# A minibinder for tRNA (cytidine(34)-2'-O)-methyltransferase

The target is tRNA (cytidine(34)-2'-O)-methyltransferase.

Target sequence: MLNIALYQPDIPQNTAAIIRTCACLGLKLEIIKPAGFVLNEKKLDRIYMDYLKDCEIFYHESFDTFVKSKKQKRIILFTTKTTNNYTKFIFKKNDTLLFGSESKGVSEEVHGTIKNKLNIPIKNNTRSLNLATSVAIASSEALRQFG

Starting binder: SAREEAEAEAEELRREVVELARSRGRERAIPPEYQSPYDMDVVVIGLPPLLGSPEGRRLLDRIIEIDQKFNALR

The predicted pose of the binder on its target:
């Protein structure tokens, strides 16, 4: 129904928390390689590994492969580099919500390629919002709209 | 400590989210085995039916503020 995509994630604890969100909310998770880590059972808490049983995870070798897989379906980039408030956007089923890496976000090429860009407004722009929290907020708004 | 204060704020906020959801008949059921009360993303997961209200919007603002405190402490 709704898809979450992570562009080259590099903090495994955030990805584990996002898997929990996806498992709890019935979302599909897509990871655009390369990741800055390898997901394995030895490096994650057992509780997070149980969420893996309830979360479908798909991997893409590159951003280009990911984009081709979407065909006519929308990709929506969440980024601080826009003023388009996410609450004013009308989400559709089968939308893919794209989030950049913790350390670098997305490349300039990726940013220029994706036309739908949304911001989660924060009052203190000198402090970052955790990636897992950002995913939870964005997906929860889309689900709120779906009813 | 700053961490303990942020954790207390997060716990209070969780209670407010649950109470607001109950008052609206819209509590989202998260199975007990999936609950992790200390992460802000878990608090947000409880909000979706409420985000269309002013009360839910104010709670989200507090969640964001607390998350920024935790992120700064890491």
């Amino acid at each position: 129904m709704l898809n979450i995509a992570l562009y080259q994630p590099d903090i495994p604890q955030n990805t584990a928390a996002i898997i929990r969100t996806c498992a709890c909310l019935g979302l599909k998770l897509e990871i655009i390689k390369p990741a800055g880590f390898v997901l394995n059972e030895k490096k994650l808490d057992r509780i997070y590994m149980d969420y893996l049983k309830d979360c479908e995870i798909f991997y893409h070798e590159s951003f280009d492969t990911f984009v081709k897989s979407k065909k006519q379906k929308r990709i929506i980039l969440f980024t601080t580099k826009t003023t388009n408030n996410y609450t004013k956007f009308i989400f559709k089923k089968n939308d893919t919500l794209l989030f950049g890496s913790e350390s670098k976000g997305v490349s300039e090429e990726v940013h220029g390629t994706i036309k739908n860009k949304l911001n989660i407004p924060i009052k203190n722009n000198t402090r970052s919002l955790n990636l897992a929290t950002s995913v939870a907020i964005a997906s929860s708004e889309a689900l709120r709209q779906f009813g | 400590s700053a961490r303990e204060e942020a954790e207390a704020e997060a716990e209070e906020l969780r209670r407010e989210v649950v109470e607001l959801a109950r008052s609206r008949g819209r509590e989202r059921a998260i199975p007990p085995e999936y609950q992790s009360p200390y992460d802000m993303d878990v608090v947000v997961i409880g909000l979706p039916p409420l985000l269309g209200s002013p009360e839910g919007r104010r709670l989200l603002d507090r969640i964001i503020e607390i998350d920024q405190k935790f992120n700064a402490l890491r």

Every structure and outcome here reflects a computer's prediction of the interface, and none comes from a laboratory measurement.

## The binder's loop and contacting helices

With binder tyrosine 34 to leucine, valine 42 to isoleucine and isoleucine 64 to phenylalanine, is binding tightened or loosened?

Result: Greatly loosened, by the look of the prediction. In the parent (the best design so far), loop residue Tyr34 rests on target Tyr51, Val42 in helix 2 on target Arg20, and Ile64 in helix 3 on target Ile122, Leu129 and Ile137. The mutant has no dependable bound structure. Phenylalanine may crowd that last patch, but any of the three could be responsible.

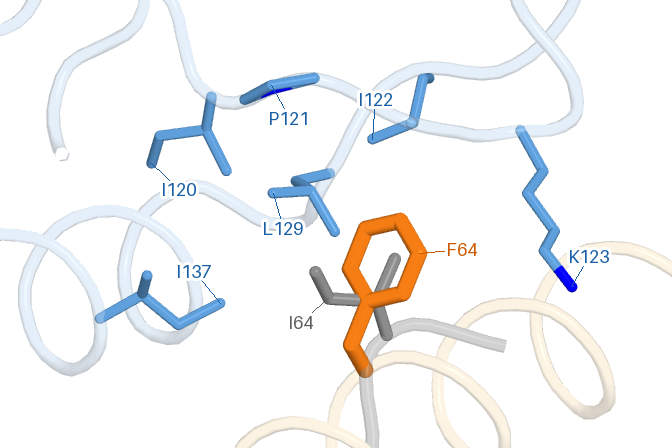
Isoleucine 64 to phenylalanine near target Ile122, Leu129 and Ile137, with the old side chain gray, the new one orange and target residues blue. The close-ups each come from a single predicted structure, whose polar contacts are dashed; the discussion ignores those that don't recur across predictions.

What is the verdict on valine 44 to isoleucine, leucine 60 to lysine and aspartate 67 to asparagine?

Result: Highly detrimental, as modelled. The parent's Val44 lies against target Ala136 and Ile137, and its Leu60 against Ile137. Its Asp67 packs against target Leu129 and Thr133 and hydrogen-bonds to Thr133 and the Asn130 backbone. No credible complex emerges, perhaps because lysine brings charge to a greasy spot or asparagine accepts hydrogen bonds less well.

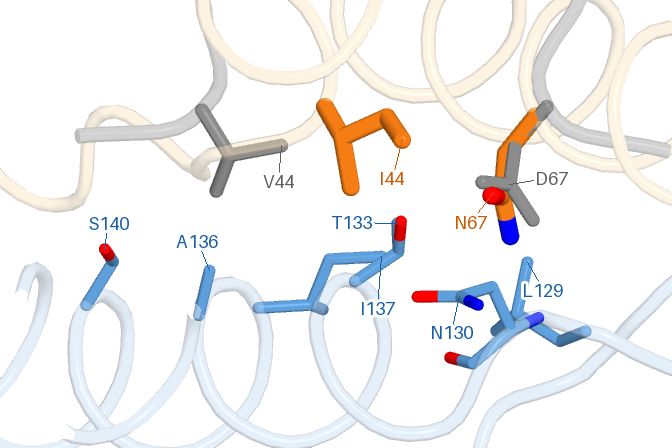
Aspartate 67 to asparagine and valine 44 to isoleucine, overlaid on the parent's pose near target Asn130, Thr133 and Ile137.

## Polar side chains facing the target

Would the asparagine 71 to glutamine mutant bind better or worse than the parent?

Result: Neither; predicted binding is about the same. Asn71, in helix 3, hydrogen-bonds to the side chain and backbone of target Ser128. Gln71 instead makes a backbone hydrogen bond with target Arg127 and leans on Asn130, apparently an even trade along this loop. The parent stays.

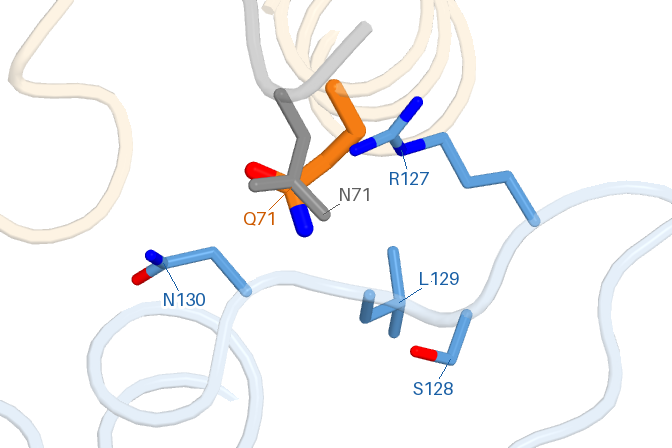
Asparagine 71 to glutamine beside target Arg127, Ser128 and Asn130.

How do aspartate 41 to serine, isoleucine 64 to threonine and glutamine 68 to arginine affect recognition of the target?

Result: Predicted recognition suffers badly. The parent's Asp41 forms a salt bridge with target Arg20 and touches Ala132, while its Gln68 hydrogen-bonds to the backbone of target Asn124 and Arg127. The replacements remove a negative charge, make position 64 smaller and more polar, and add a positive charge near Arg127. The mutant cannot be placed reliably, and the three effects cannot be separated.

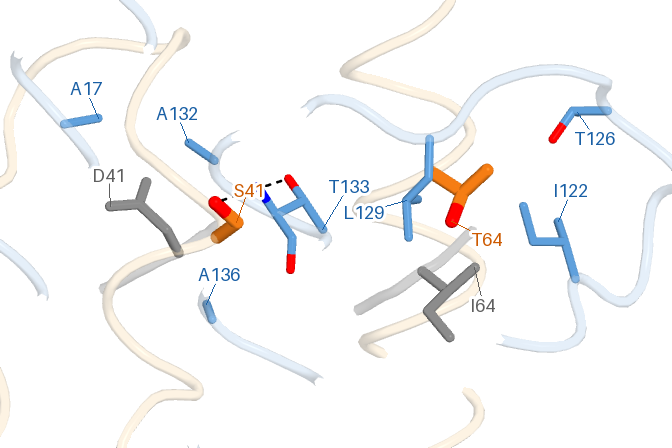
Aspartate 41 to serine and isoleucine 64 to threonine near target Ile122, Leu129 and Ala132.

Does aspartate 41 to alanine, alone, tighten or loosen binding?

Result: It loosens predicted binding sharply, leaving no convincing complex. Alanine suits a helix but cannot pair with target Arg20. The salt bridge therefore looks like an anchor for helix 2, which fits the serine mutant too.

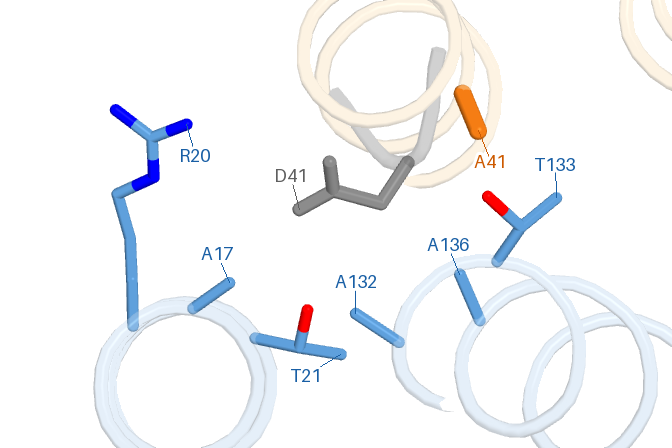
Aspartate 41 to alanine near target Arg20 and Ala132.

## Along the target helix from Thr133 to Arg144

What is the verdict on valine 44 to alanine, leucine 51 to phenylalanine and leucine 60 to arginine?

Result: Very detrimental in the prediction. The parent's Val44 and Leu60 share target Ile137, and its Leu51 covers target Ser140 and Arg144. Shrinking one, charging another and enlarging the third could each spoil the fit, and no trustworthy structure shows which matters.

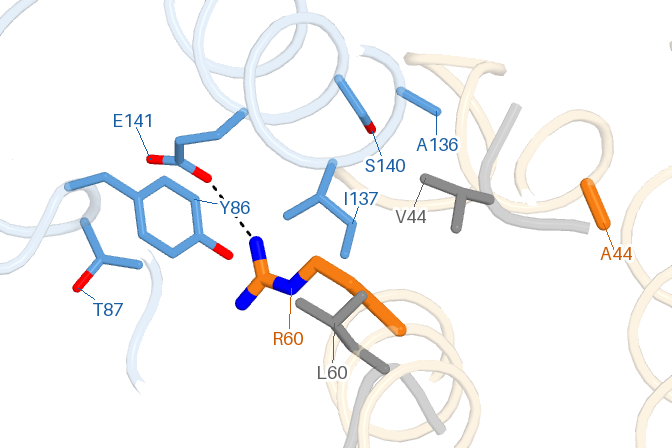
Leucine 60 to arginine and valine 44 to alanine near target Ala136, Ile137 and Glu141.

Would leucine 60 to tyrosine bind better or worse than the parent?

Result: Far worse, the computation suggests. Leucine meets target Ile137 with a compact nonpolar side chain, whereas the tyrosine mutant finds no secure placement. A rigid ring with a polar tip probably fits this space poorly.

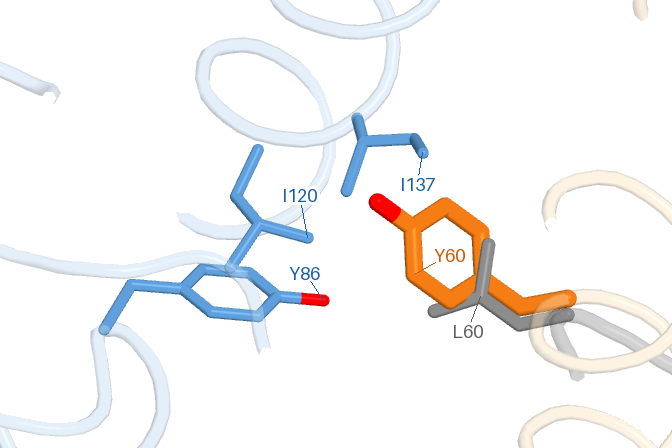
Leucine 60 to tyrosine, overlaid on the parent's pose near target Tyr86, Ile120 and Ile137.

What do glutamine 35 to arginine, serine 36 to aspartate and leucine 60 to methionine do for recognition?

Result: Modelled recognition falls steeply, and the binding arrangement becomes uncertain. Binder Gln35 and Ser36 have no lasting target contact, though new charges could reshape their loop. Methionine keeps position 60 nonpolar but may pack less firmly on target Ile137. The cause remains open.

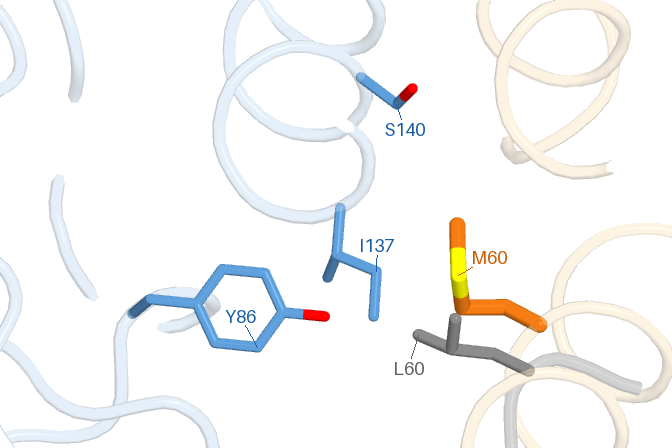
Leucine 60 to methionine near target Tyr86, Ile137 and Ser140.

With isoleucine 63 to valine, is binding tightened or loosened?

Result: Tightened, according to the prediction. Ile63, in helix 3, makes no consistent target contact, and Val63 only grazes target Thr133. Binder Asn71 also loses its hydrogen bond to the target Ser128 side chain. These contacts do not explain the gain. This mutant becomes the parent.

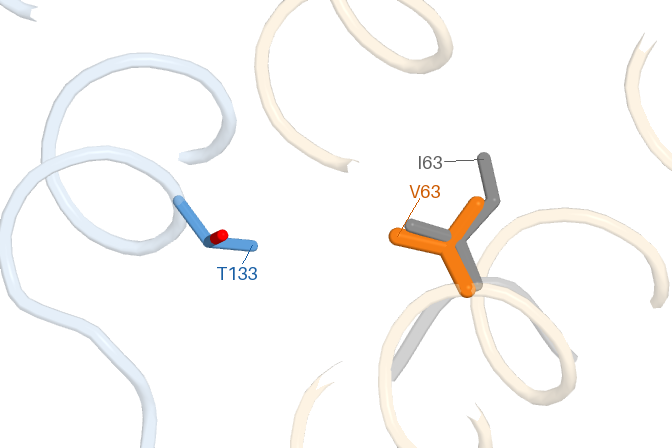
Isoleucine 63 to valine near target Thr133.

## Helix 2 and its neighbors

What is the verdict on aspartate 39 to proline?

Result: Strongly detrimental to predicted binding. Asp39, in the loop entering helix 2, also forms a salt bridge with target Arg20. Proline removes the charge and constrains the backbone, and either could explain why no reliable complex appears.

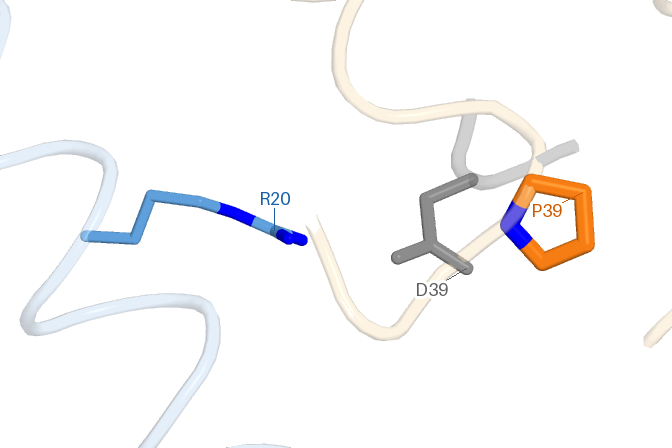
Aspartate 39 to proline, overlaid on the parent's pose near target Arg20.

Would valine 44 to isoleucine, by itself, bind better or worse than the parent?

Result: Worse, as computed. Ile44 keeps valine's contacts with target Ala136 and Ile137 and adds Thr133, while binder Arg57 is no longer close to the similarly charged target Arg144. Both sound helpful, so the contacts leave the decline unexplained. Perhaps the extra carbon overfills a snug space.

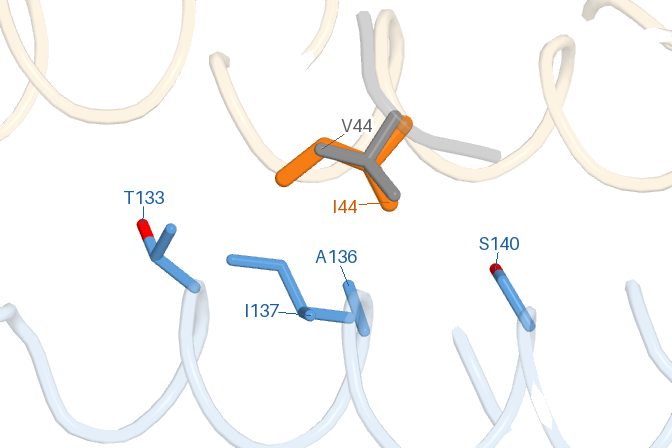
Valine 44 to isoleucine near target Thr133, Ala136 and Ile137.

How does leucine 51 to asparagine affect recognition?

Result: Recognition is expected to suffer greatly. In this parent Leu51 packs against target Ser140, whereas Asn51 merely brushes target Arg144. Binder Arg57 again loses its closeness to Arg144, but that apparently cannot make up for lost nonpolar cover.

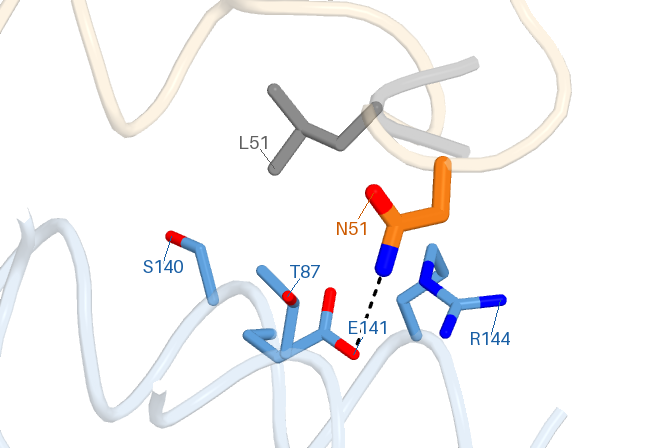
Leucine 51 to asparagine near target Ser140 and Arg144.

Does isoleucine 45 to threonine tighten or loosen binding?

Result: Modelled binding loosens drastically, with no believable bound structure. Ile45 nestles against target Thr21, Cys24 and Leu25. Threonine is similarly branched but smaller, and its hydroxyl is probably costly to bury in this largely hydrophobic patch.

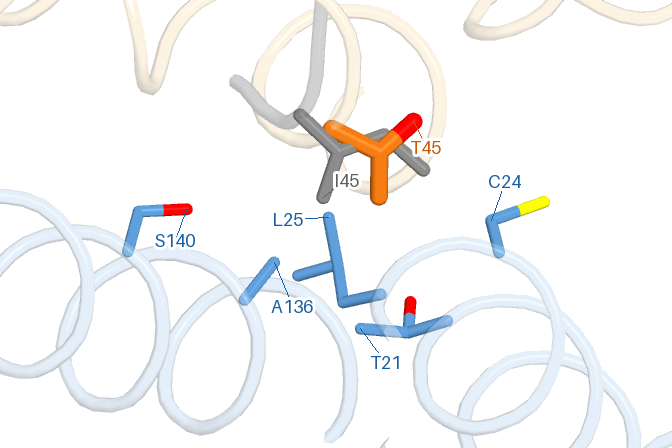
Isoleucine 45 to threonine near target Thr21, Cys24 and Leu25.

## Around target Ser140 and Arg144

What is the verdict on arginine 57 to tyrosine?

Result: Severely detrimental, the prediction says. Arg57, in helix 3, sits near target Arg144, which should repel it, and Tyr57 only skims that residue. Binder Leu51 gains packing with Arg144, while Ile45 loses target Leu25. Relieving the repulsion is not enough, possibly because the charge also serves the nearby target Glu141.

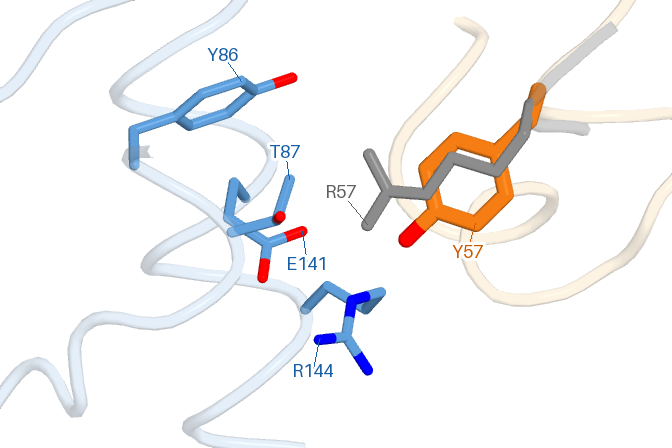
Arginine 57 to tyrosine near target Glu141 and Arg144.

Would leucine 51 to lysine bind better or worse than the parent?

Result: Much worse in the model, which cannot settle on a complex. Lysine exchanges leucine's packing on target Ser140 for a positive charge near Arg144. Together with the asparagine mutant, this suggests that position 51 needs a nonpolar side chain.

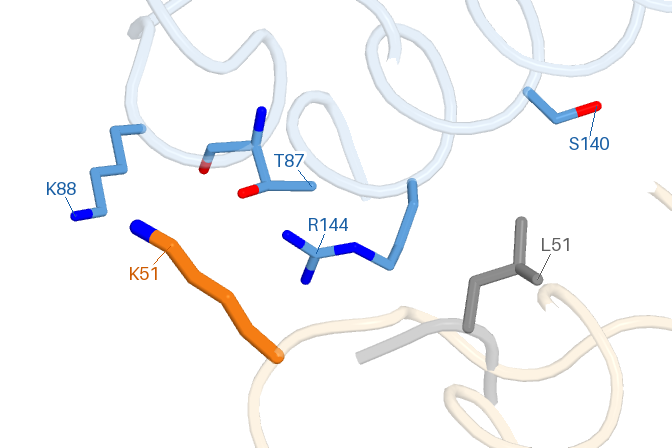
Leucine 51 to lysine, overlaid on the parent's pose near target Lys88, Ser140 and Arg144.

What does proline 48 to alanine do for recognition?

Result: Predicted recognition improves greatly. Pro48 touches target Ser140 in the starting design but has no stable contact in this parent. Ala48 lightly meets target Leu25 and Ser140, binder Leu51 gains packing on Arg144, and Ile45 loses Leu25. Such small shifts hardly explain the gain. More plausibly, alanine restores a backbone hydrogen bond that proline cannot make, regularizing helix 2. This mutant becomes the parent.

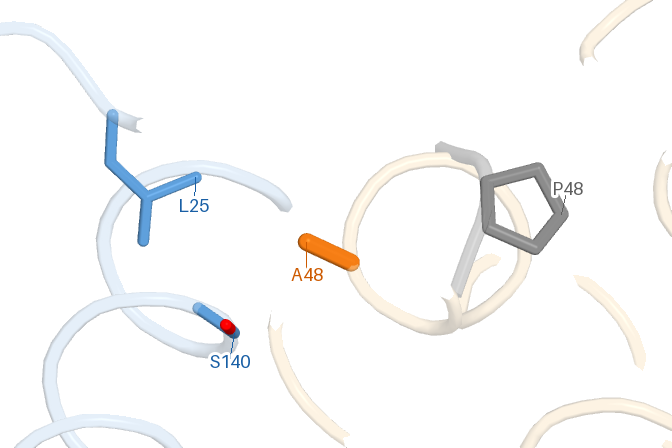
Proline 48 to alanine near target Leu25 and Ser140, with the old binder overlaid on the new pose.

## Helix 2 and the target's Arg127 loop

With methionine 40 to leucine, valine 43 to leucine and asparagine 71 to glutamine, is binding tightened or loosened?

Result: Tightened, as modelled, and all three are kept. Binder position 40 grazes target Thr133 before and after, and position 43 stays without regular contact. Gln71 exchanges a hydrogen bond to the target Ser128 backbone for a backbone hydrogen bond with Arg127 and packing on Arg127 and Leu129. Target Arg20 loses binder Asp39 and Val42 but gains Ile45, and binder Ala48 settles onto Ser140. Glutamine alone was neutral in an earlier parent, so no single replacement earns the credit.

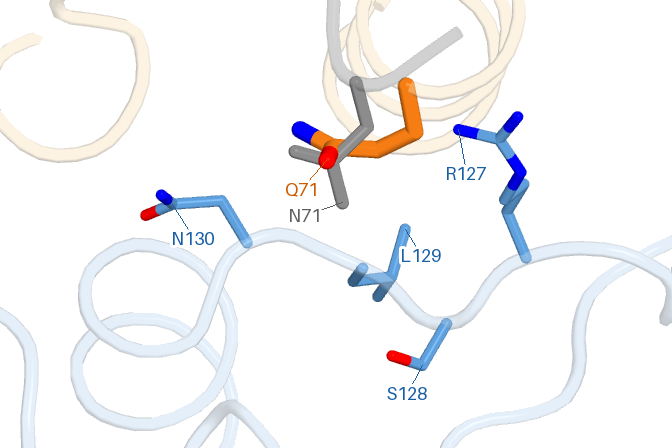
Asparagine 71 to glutamine beside target Arg127, Ser128 and Leu129.

## The whole interface

The best design carries Leu40, Leu43, Ala48, Val63 and Gln71. It is predicted to bind far better than the start, with a confidently modelled interface.

Final binder: SAREEAEAEAEELRREVVELARSRGRERAIPPEYQSPYDLDVLVIGLAPLLGSPEGRRLLDRVIEIDQKFQALR

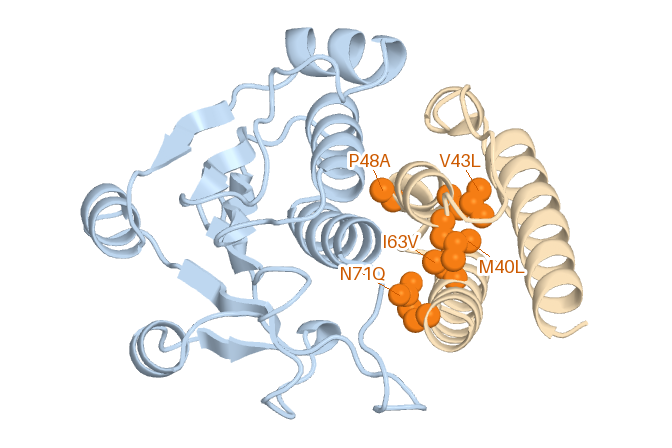
The final complex, with the target pale blue, the binder pale orange and side chains that differ from the start as orange spheres.

The predictions favor acidic partners for target Arg20. Binder Asp41 holds it in both the starting and final designs, and Glu33 joins in the final one, also hydrogen-bonding to target Tyr51.

They favor closely fitted aliphatic side chains in the middle: binder Ile45 against target Thr21 and Cys24, Val44, Leu60 and Ile64 around Ile137, and Ala48 and Leu51 over Ser140. Binder Arg57 is worth keeping despite target Arg144, and forms a salt bridge with Glu141 in the final model.

Farther along helix 3, polar side chains meet the target's loop: binder Asp67 at Asn130 and neighboring Thr133, Gln68 at the Lys123 and Asn124 backbone, and Gln71 at Arg127. Replacements at 64, 67 and 68 appear only in combinations, so their individual needs are less certain.

The predictions disfavor losing the charge at binder position 41, polar side chains at 45 or 51, extra bulk at 44, tyrosine at 57 or 60, and proline at 39 or 48.